Interviewer: The target is a MaoC-like domain-containing protein: MAALAGREIGRSDWIAIEQERIARFADATDDRSAIHLDRAVAQAAGFDDTFAQGFLTLSLLMRLQEGVVPEPEDMKSGFNYGLDRVRFLSPVMTGTRIRARFGLLALEEVRPGHWRRTLDVTIEAEGQDKPALSARWIGYYIV

The starting minibinder is: RRPPFRLSAEEFRFLREFLEAIRRLRRRGGGSSSSRRRAFARAVKQFEKFMERLNAKRARAAR

Predicted structure:
């Protein structure tokens, strides 16, 4: 059994990162590197296909945490407070399903009614042993 | 899409207390080896029961 501290409190469902999403992210961020958008360019660079921008994979945490990471039922406000660390560990090829695993590292009431929560996040890509991303993700709740 | 996963104040307090208990078990200078093993076993069992309740709660909310 894995150690309890920093251990999994939830797993997301699998979601696919399709080429359409990659293209829309490129439009939104101006990250139009051809390795993400043009299969021939990606293949010439040694990849099987195009792949998601690392920041796209990171940005999907908000979607992946839905219904998985617990929130206080009396929460008035919640903020995506920050990240202590992010590592982009392996590419996520177009069409690949990803899933997040969340461990709870810290939960602190930093002042009355104000909570800071730190998660250990691993994003997995289906069919790969090496994770796509690891992060420490900090949320802030006001109750 | 999954509905929001909300915990009561009591459930939220359990998570905080659990994390604190685990931190004590990991600090240098803790109790005897035997005492630490028993405390760890209790923490594991309590966490597993808590996770069972959480998973059941999530399953009900998803219906």
């Amino acid at each position: 059994m894995a150690a309890l501290a920093g251990r999994e409190i939830g797993r997301s469902d699998w979601i696919a990162i399709e080429q359409e999403r990659i293209a829309r992210f490129a439009d939104a961020t101006d990250d139009r590197s051809a390795i993400h958008l043009d299969r021939a360019v990606a293949q010439a660079a040694g990849f099987d296909d195009t792949f998601a921008q690392g920041f796209l994979t990171l940005s999907l945490l908000m979607r992946l945490q839905e219904g998985v990471v617990p929130e206080p039922e009396d929460m008035k406000s919640g903020f995506n407070y920050g990240l202590d660390r992010v590592r982009f560990l392996s590419p996520v090829m177009t069409g690949t399903r990803i899933r997040a695993r969340f461990g709870l590292l810290a939960l602190e009431e930093v002042r009355p009614g104000h909570w800071r929560r730190t998660l250990d996040v691993t994003i997995e890509a289906e069919g790969q042993d090496k994770p796509a991303l690891s992060a420490r993700w900090i949320g802030y709740y006001i109750v | 899409r999954r509905p929001p996963f909300r915990l009561s104040a009591e459930e939220f307090r359990f998570l905080r207390e659990f994390l604190e208990a685990i931190r004590r078990l990991r600090r240098r200078g803790g109790g005897s080896s035997s005492s630490r093993r028993r405390a760890f076993a209790r923490a594991v069992k309590q966490f597993e029961k808590f996770m069972e309740r959480l998973n059941a709660k999530r399953a009900r909310a998803a219906r």

All structures and binding changes here are computed predictions, not measurements.

Is the binder edit L7F a gain, a loss or neutral for binding?

Designer: A predicted loss. The binder's loop residue L7 rests on target P70 and forms backbone hydrogen bonds with E71 and E73. Phenylalanine cannot be placed reliably, so the cause is unclear. The starting design remains the baseline.

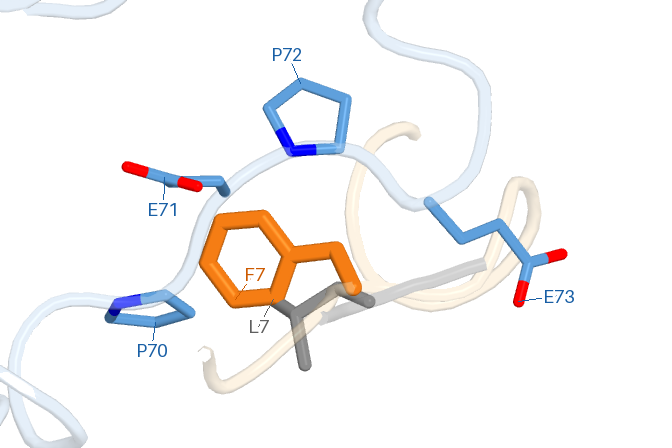
L7F beside target P70, E71, P72 and E73, with the old side chain gray, the new one orange and target residues blue. Here and below, any dashes link polar atoms that lie close in one sampled model; the discussion ignores those that don't recur across predictions.

Interviewer: Does R2I make the binder stickier?

Designer: No, it is predicted to be about equally sticky. In the same loop, R2 forms a salt bridge with target D13 and touches G67 and V68. Isoleucine trades these for packing against target E66, suggesting that the bridge is replaceable. R2 stays.

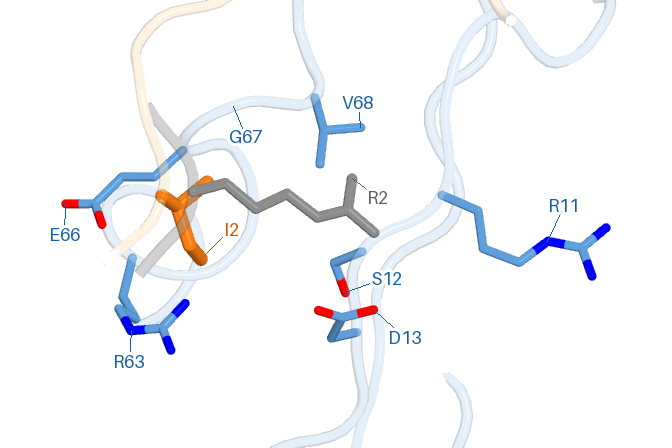
R2I with target D13, E66, G67, V68 and nearby residues.

Interviewer: If the baseline acquires R16E, which way does binding move?

Designer: Probably nowhere; the prediction is flat. This first-helix position loses its salt bridge to target E109 and now shares its charge. However, glutamate hydrogen-bonds to that residue's backbone and binder R13 takes over the bridge, which may compensate. R16 stays.

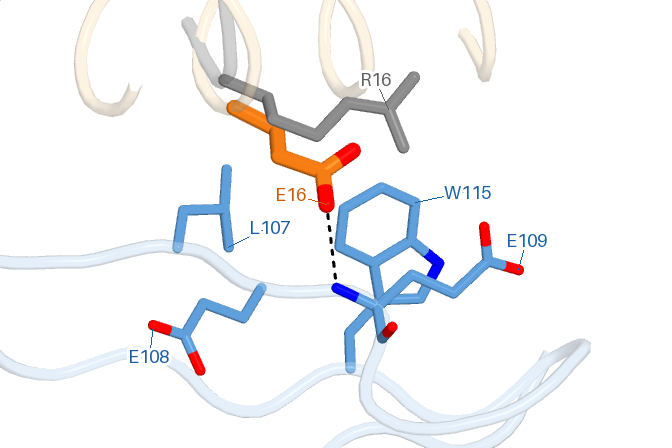
R16E among target L107, E108, E109 and W115.

Interviewer: Before I order L19V, does it hurt binding?

Designer: No, it is predicted to help. On the first helix, leucine spans target L104 through L107, while valine touches only L104 and A106. Binder F5 gains packing on target V68 and V69, although binder R16 and R58 lose polar contacts. The smaller side chain may let the binder settle differently. This becomes the baseline.

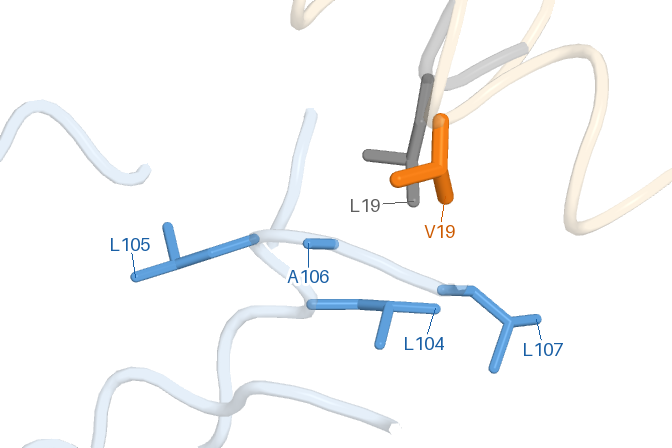
L19V against target L104, L105, A106 and L107.

Interviewer: Would skipping I22V mean missing a better binder?

Designer: No, predicted binding falls sharply. In the baseline, first-helix I22 lies against target R7. Valine is one carbon smaller and may reach it less well, but its placement is too uncertain to confirm that.

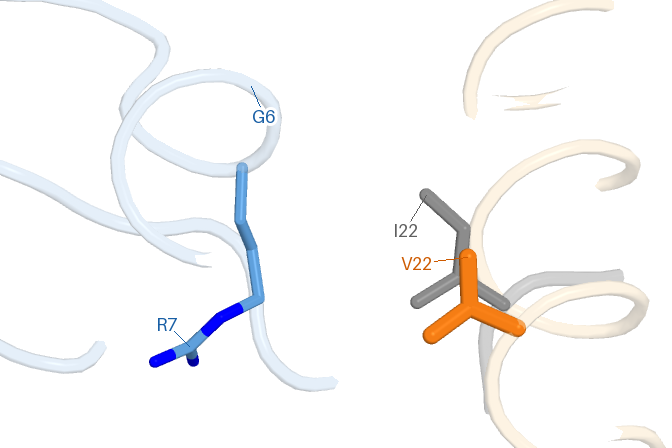
I22V near target G6 and R7.

Interviewer: How would you label V44I: gain, loss or neutral?

Designer: A computed loss. V44, on the second helix, sits against target G6. Glycine allows a close approach, so an extra carbon might crowd it, though there is no dependable structure to show this.

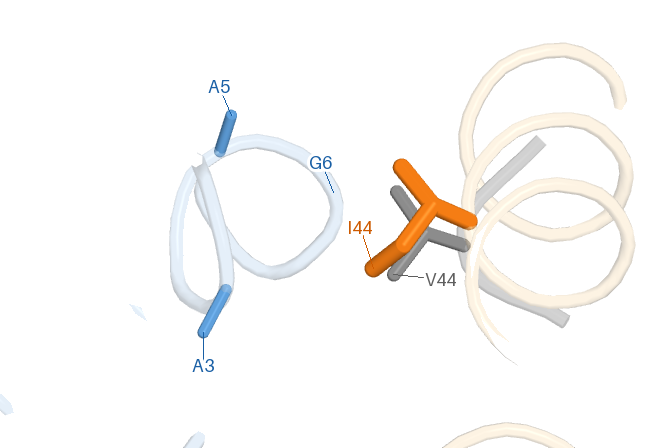
V44I near target A3, A5 and G6.

Interviewer: Is the binder stickier with R26E?

Designer: Yes, stickier in the prediction. R26, on the first helix, puts a positive charge beside target R7. Glutamate turns that likely repulsion into a salt bridge, which plausibly explains the gain. The edit joins the baseline.

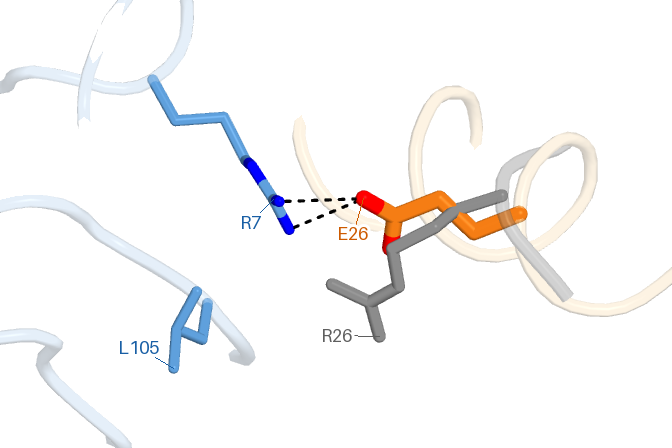
R26E with target R7 and L105.

Interviewer: Suppose the baseline takes L15T. Where does binding go?

Designer: Downward, the model predicts. First-helix L15 touches target L104 and L107, while threonine reaches only L107. A short, polar side chain probably covers this hydrophobic patch less well.

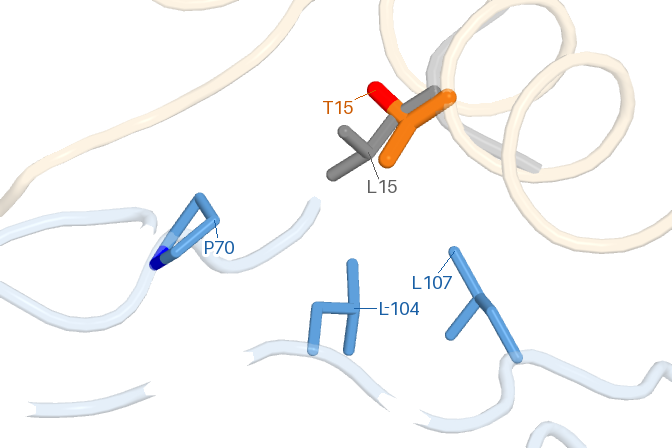
L15T with target P70, L104 and L107.

Interviewer: Before R58H goes on the order sheet, does it harm binding?

Designer: No, it is expected to help. On the second helix, histidine keeps arginine's hydrogen bond to the backbone of target G67 but gives up the packing there. Binder N55 gains a hydrogen bond to the backbone of target I9, perhaps because the helix seats better. The baseline now includes H58.

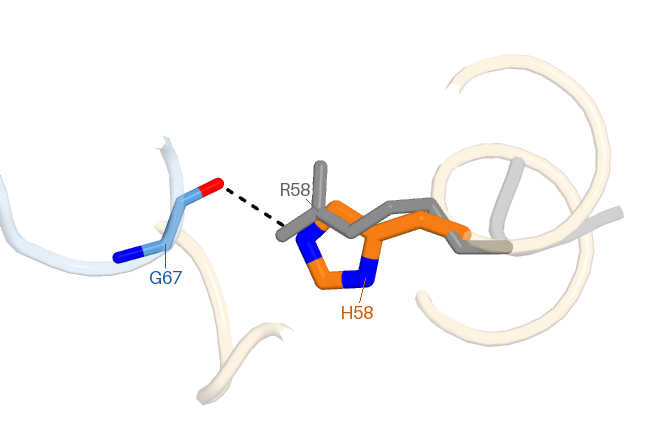
R58H beside target G67.

Interviewer: If I leave out E20Q, do I miss an improvement?

Designer: No, predicted binding is about the same. First-helix E20 only grazes target L107 and E108, and glutamine just brushes L107, so the charge seems to matter little. The baseline is unchanged.

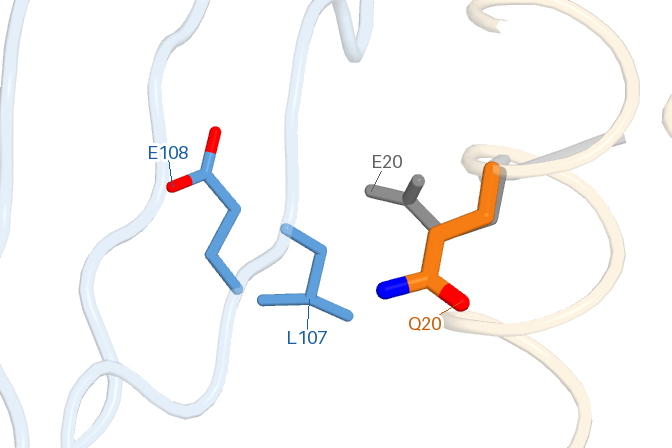
E20Q near target L107 and E108.

Interviewer: Is P4L+F12I+V44N a gain, a loss or neutral?

Designer: A large predicted loss. Binder loop position 4 makes little contact either way. First-helix F12 touches target P72, L107, W115 and Y141, while isoleucine keeps only P72 and W115. Polar asparagine replaces valine's packing on target G6 with glancing contacts. Either loss of packing could matter, but no edit is isolated.

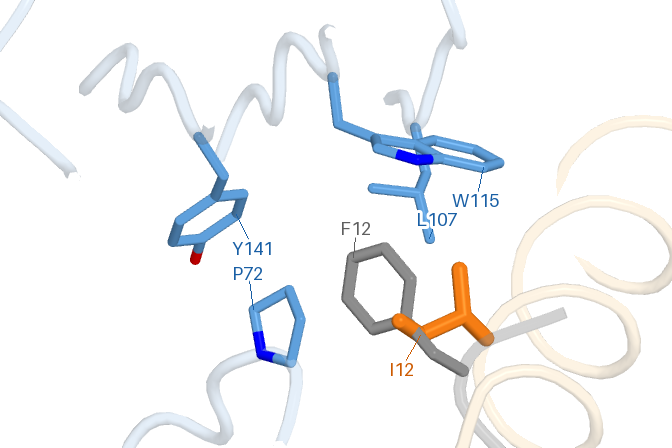
F12I among target P72, L107, W115 and Y141.

Interviewer: Does F12L+E20Q+R23Q make a stickier design?

Designer: Yes, predicted binding improves. Leucine keeps target P72, L107 and W115, losing Y141. Further along the first helix, Q20 hydrogen-bonds to the backbone of target L107, and Q23 touches target A106 as arginine does. Binder R16 regains its bridge to target E109, while binder R6 loses its own to target E71. E20Q alone is neutral, and the credit cannot be divided. All three enter the baseline.

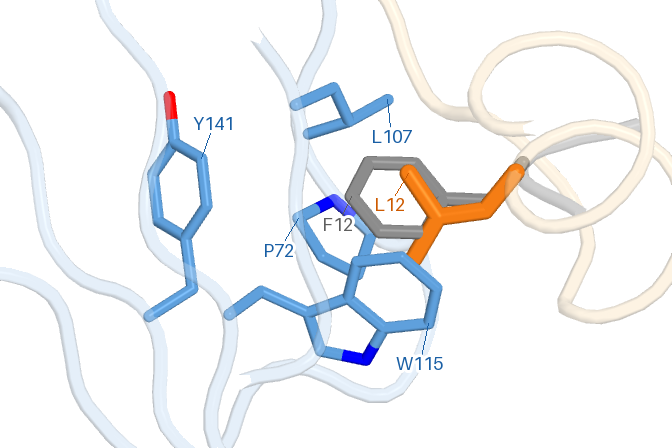
F12L among target P72, L107, W115 and Y141.

Interviewer: Which direction would binding take with F47L?

Designer: Most likely downward, by the prediction. Second-helix F47 lies across target R7, I9 and L104, whereas leucine scarcely reaches R7. The broad ring seems needed to span them.

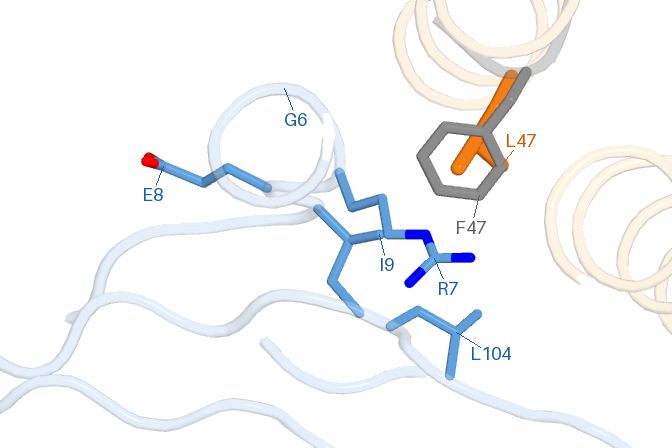
F47L with target G6, R7, E8, I9 and L104.

Interviewer: If I order S8T, does binding suffer?

Designer: No, it is essentially neutral in the model. Threonine turns this loop serine's faint contact with target E73 into packing, without evident benefit. S8 stays.

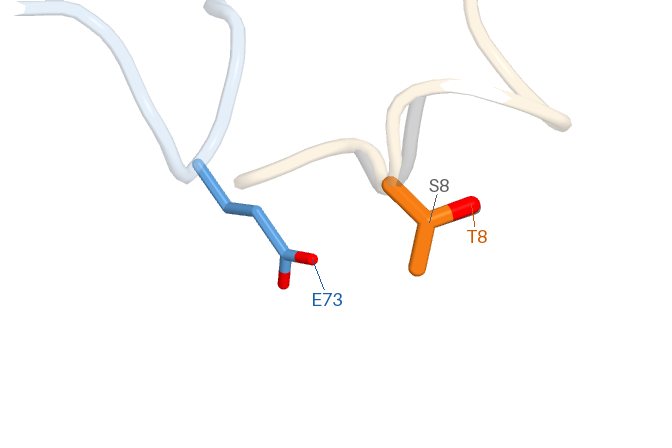
S8T beside target E73.

Interviewer: Would dropping R2S+L7E+L12F from the panel cost me a better binder?

Designer: No, predicted binding is far weaker. In the baseline, R2 bridges to target D13, L7 covers target P70, and L12 meets target P72, L107 and W115. None of the replacements has a reliable position. A charge against proline may be unfavorable, but the contacts cannot assign blame.

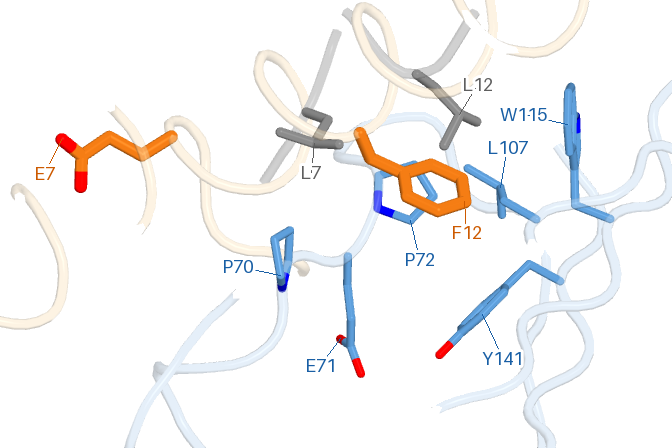
L12F and L7E with target P70, E71, P72, L107, W115 and Y141.

Interviewer: Gain, loss or neutral for L7V?

Designer: Neutral, as computed. Valine preserves the packing on target P70 and the backbone bonds to E71 and E73, so a smaller aliphatic side chain appears sufficient. The baseline keeps leucine.

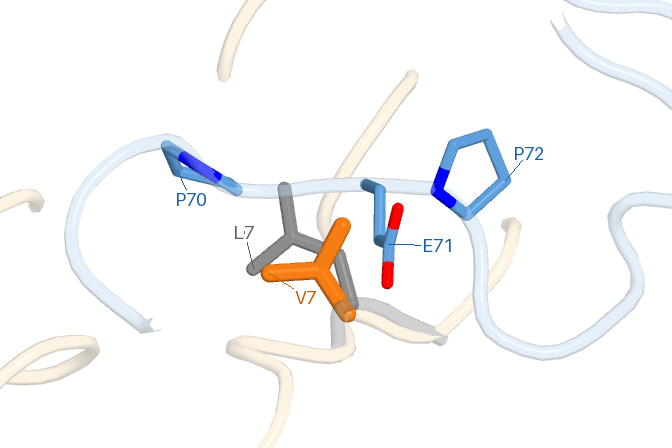
L7V beside target P70, E71 and P72.

Interviewer: Does F47W add stickiness?

Designer: No, it is predicted to be much less sticky. Tryptophan keeps phenylalanine's partners, adds target G6 and hydrogen-bonds to the backbone of target E8. But binder E48 loses target G6, and binder N55 loses its bond to target I9. The larger ring may displace the second helix.

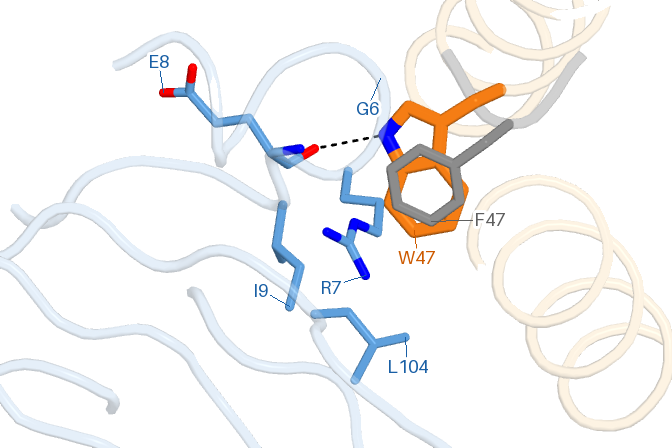
F47W with target G6, R7, E8, I9 and L104.

Interviewer: Imagine adding L7F+R16Y+I22V. How does binding move?

Designer: Steeply downward, in the prediction. Binder F7 retains the loop's backbone bonds, but Y16 lacks the salt bridge to target E109, and position 22 shifts from target R7 to target L4. Binder L12 also loses target P72 and L107. L7F and I22V each hurt earlier baselines, though their shares here are unknown.

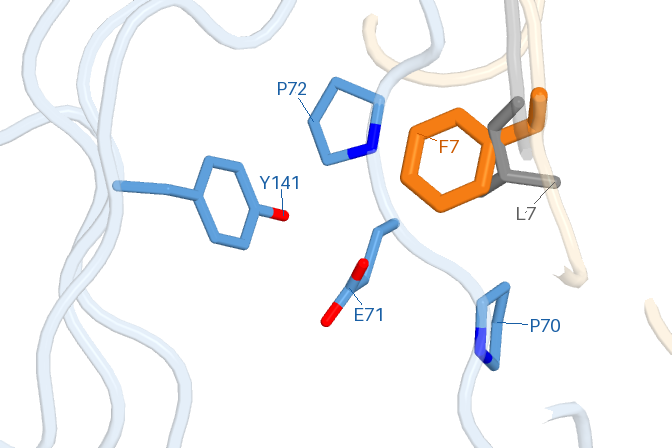
L7F with target P70, E71, P72 and Y141.

Interviewer: Before I order R53E, is there a cost to binding?

Designer: No, predicted binding hardly changes. Neither side chain at this second-helix position makes lasting contact with the target, which probably explains why reversing the charge is tolerated. R53 stays.

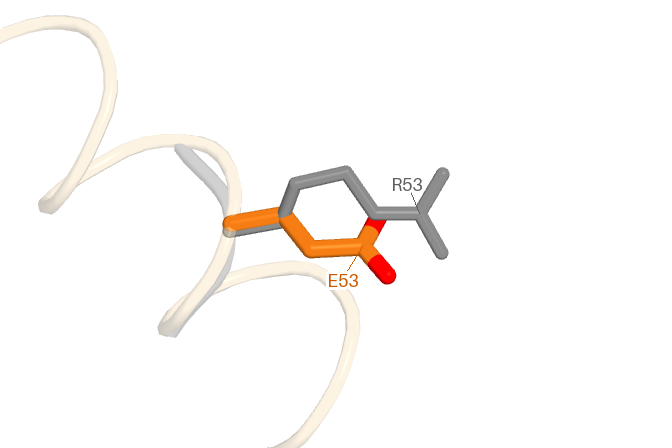
R53E, with no target residue close enough to draw.

Interviewer: Which design is best overall?

Designer: The one carrying F12L+L19V+E20Q+R23Q+R26E+R58H. It is predicted to bind far better than the start, with a confidently modelled interface.

Its sequence is: RRPPFRLSAEELRFLREFVQAIQRLERRGGGSSSSRRRAFARAVKQFEKFMERLNAKHARAAR

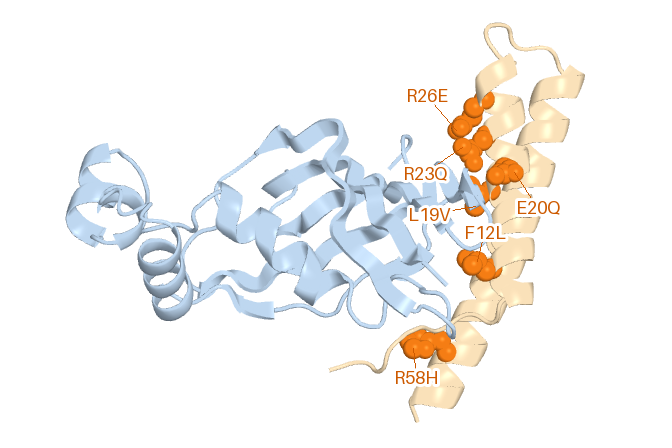
The final complex, with the target pale blue, the binder pale orange and side chains that differ from the start as orange spheres.

Interviewer: What does this target want from a binder?

Designer: The predictions favor a loop that pairs its backbone with target E71 and E73, while binder F5 and a leucine or valine at 7 cover target P70.

On the first helix, they favor leucines at 12 and 15 and a compact valine at 19 against the target's hydrophobic patch of P72, L104, A106, L107 and W115. Isoleucine at 22 and glutamate at 26 give target R7 both packing and an opposite charge. On the second helix, they favor valine at 44 and phenylalanine at 47 for packing, with N55 and H58 hydrogen-bonding to the target backbone.

Binder positions 2, 8, 16, 20 and 53 tolerate the single edits tried. The predictions argue against phenylalanine at 7, threonine at 15, a shorter side chain at 22, a positive charge at 26 and extra bulk at 44. At 47, both a smaller and a larger side chain fare worse, so fit appears to matter more than added contact.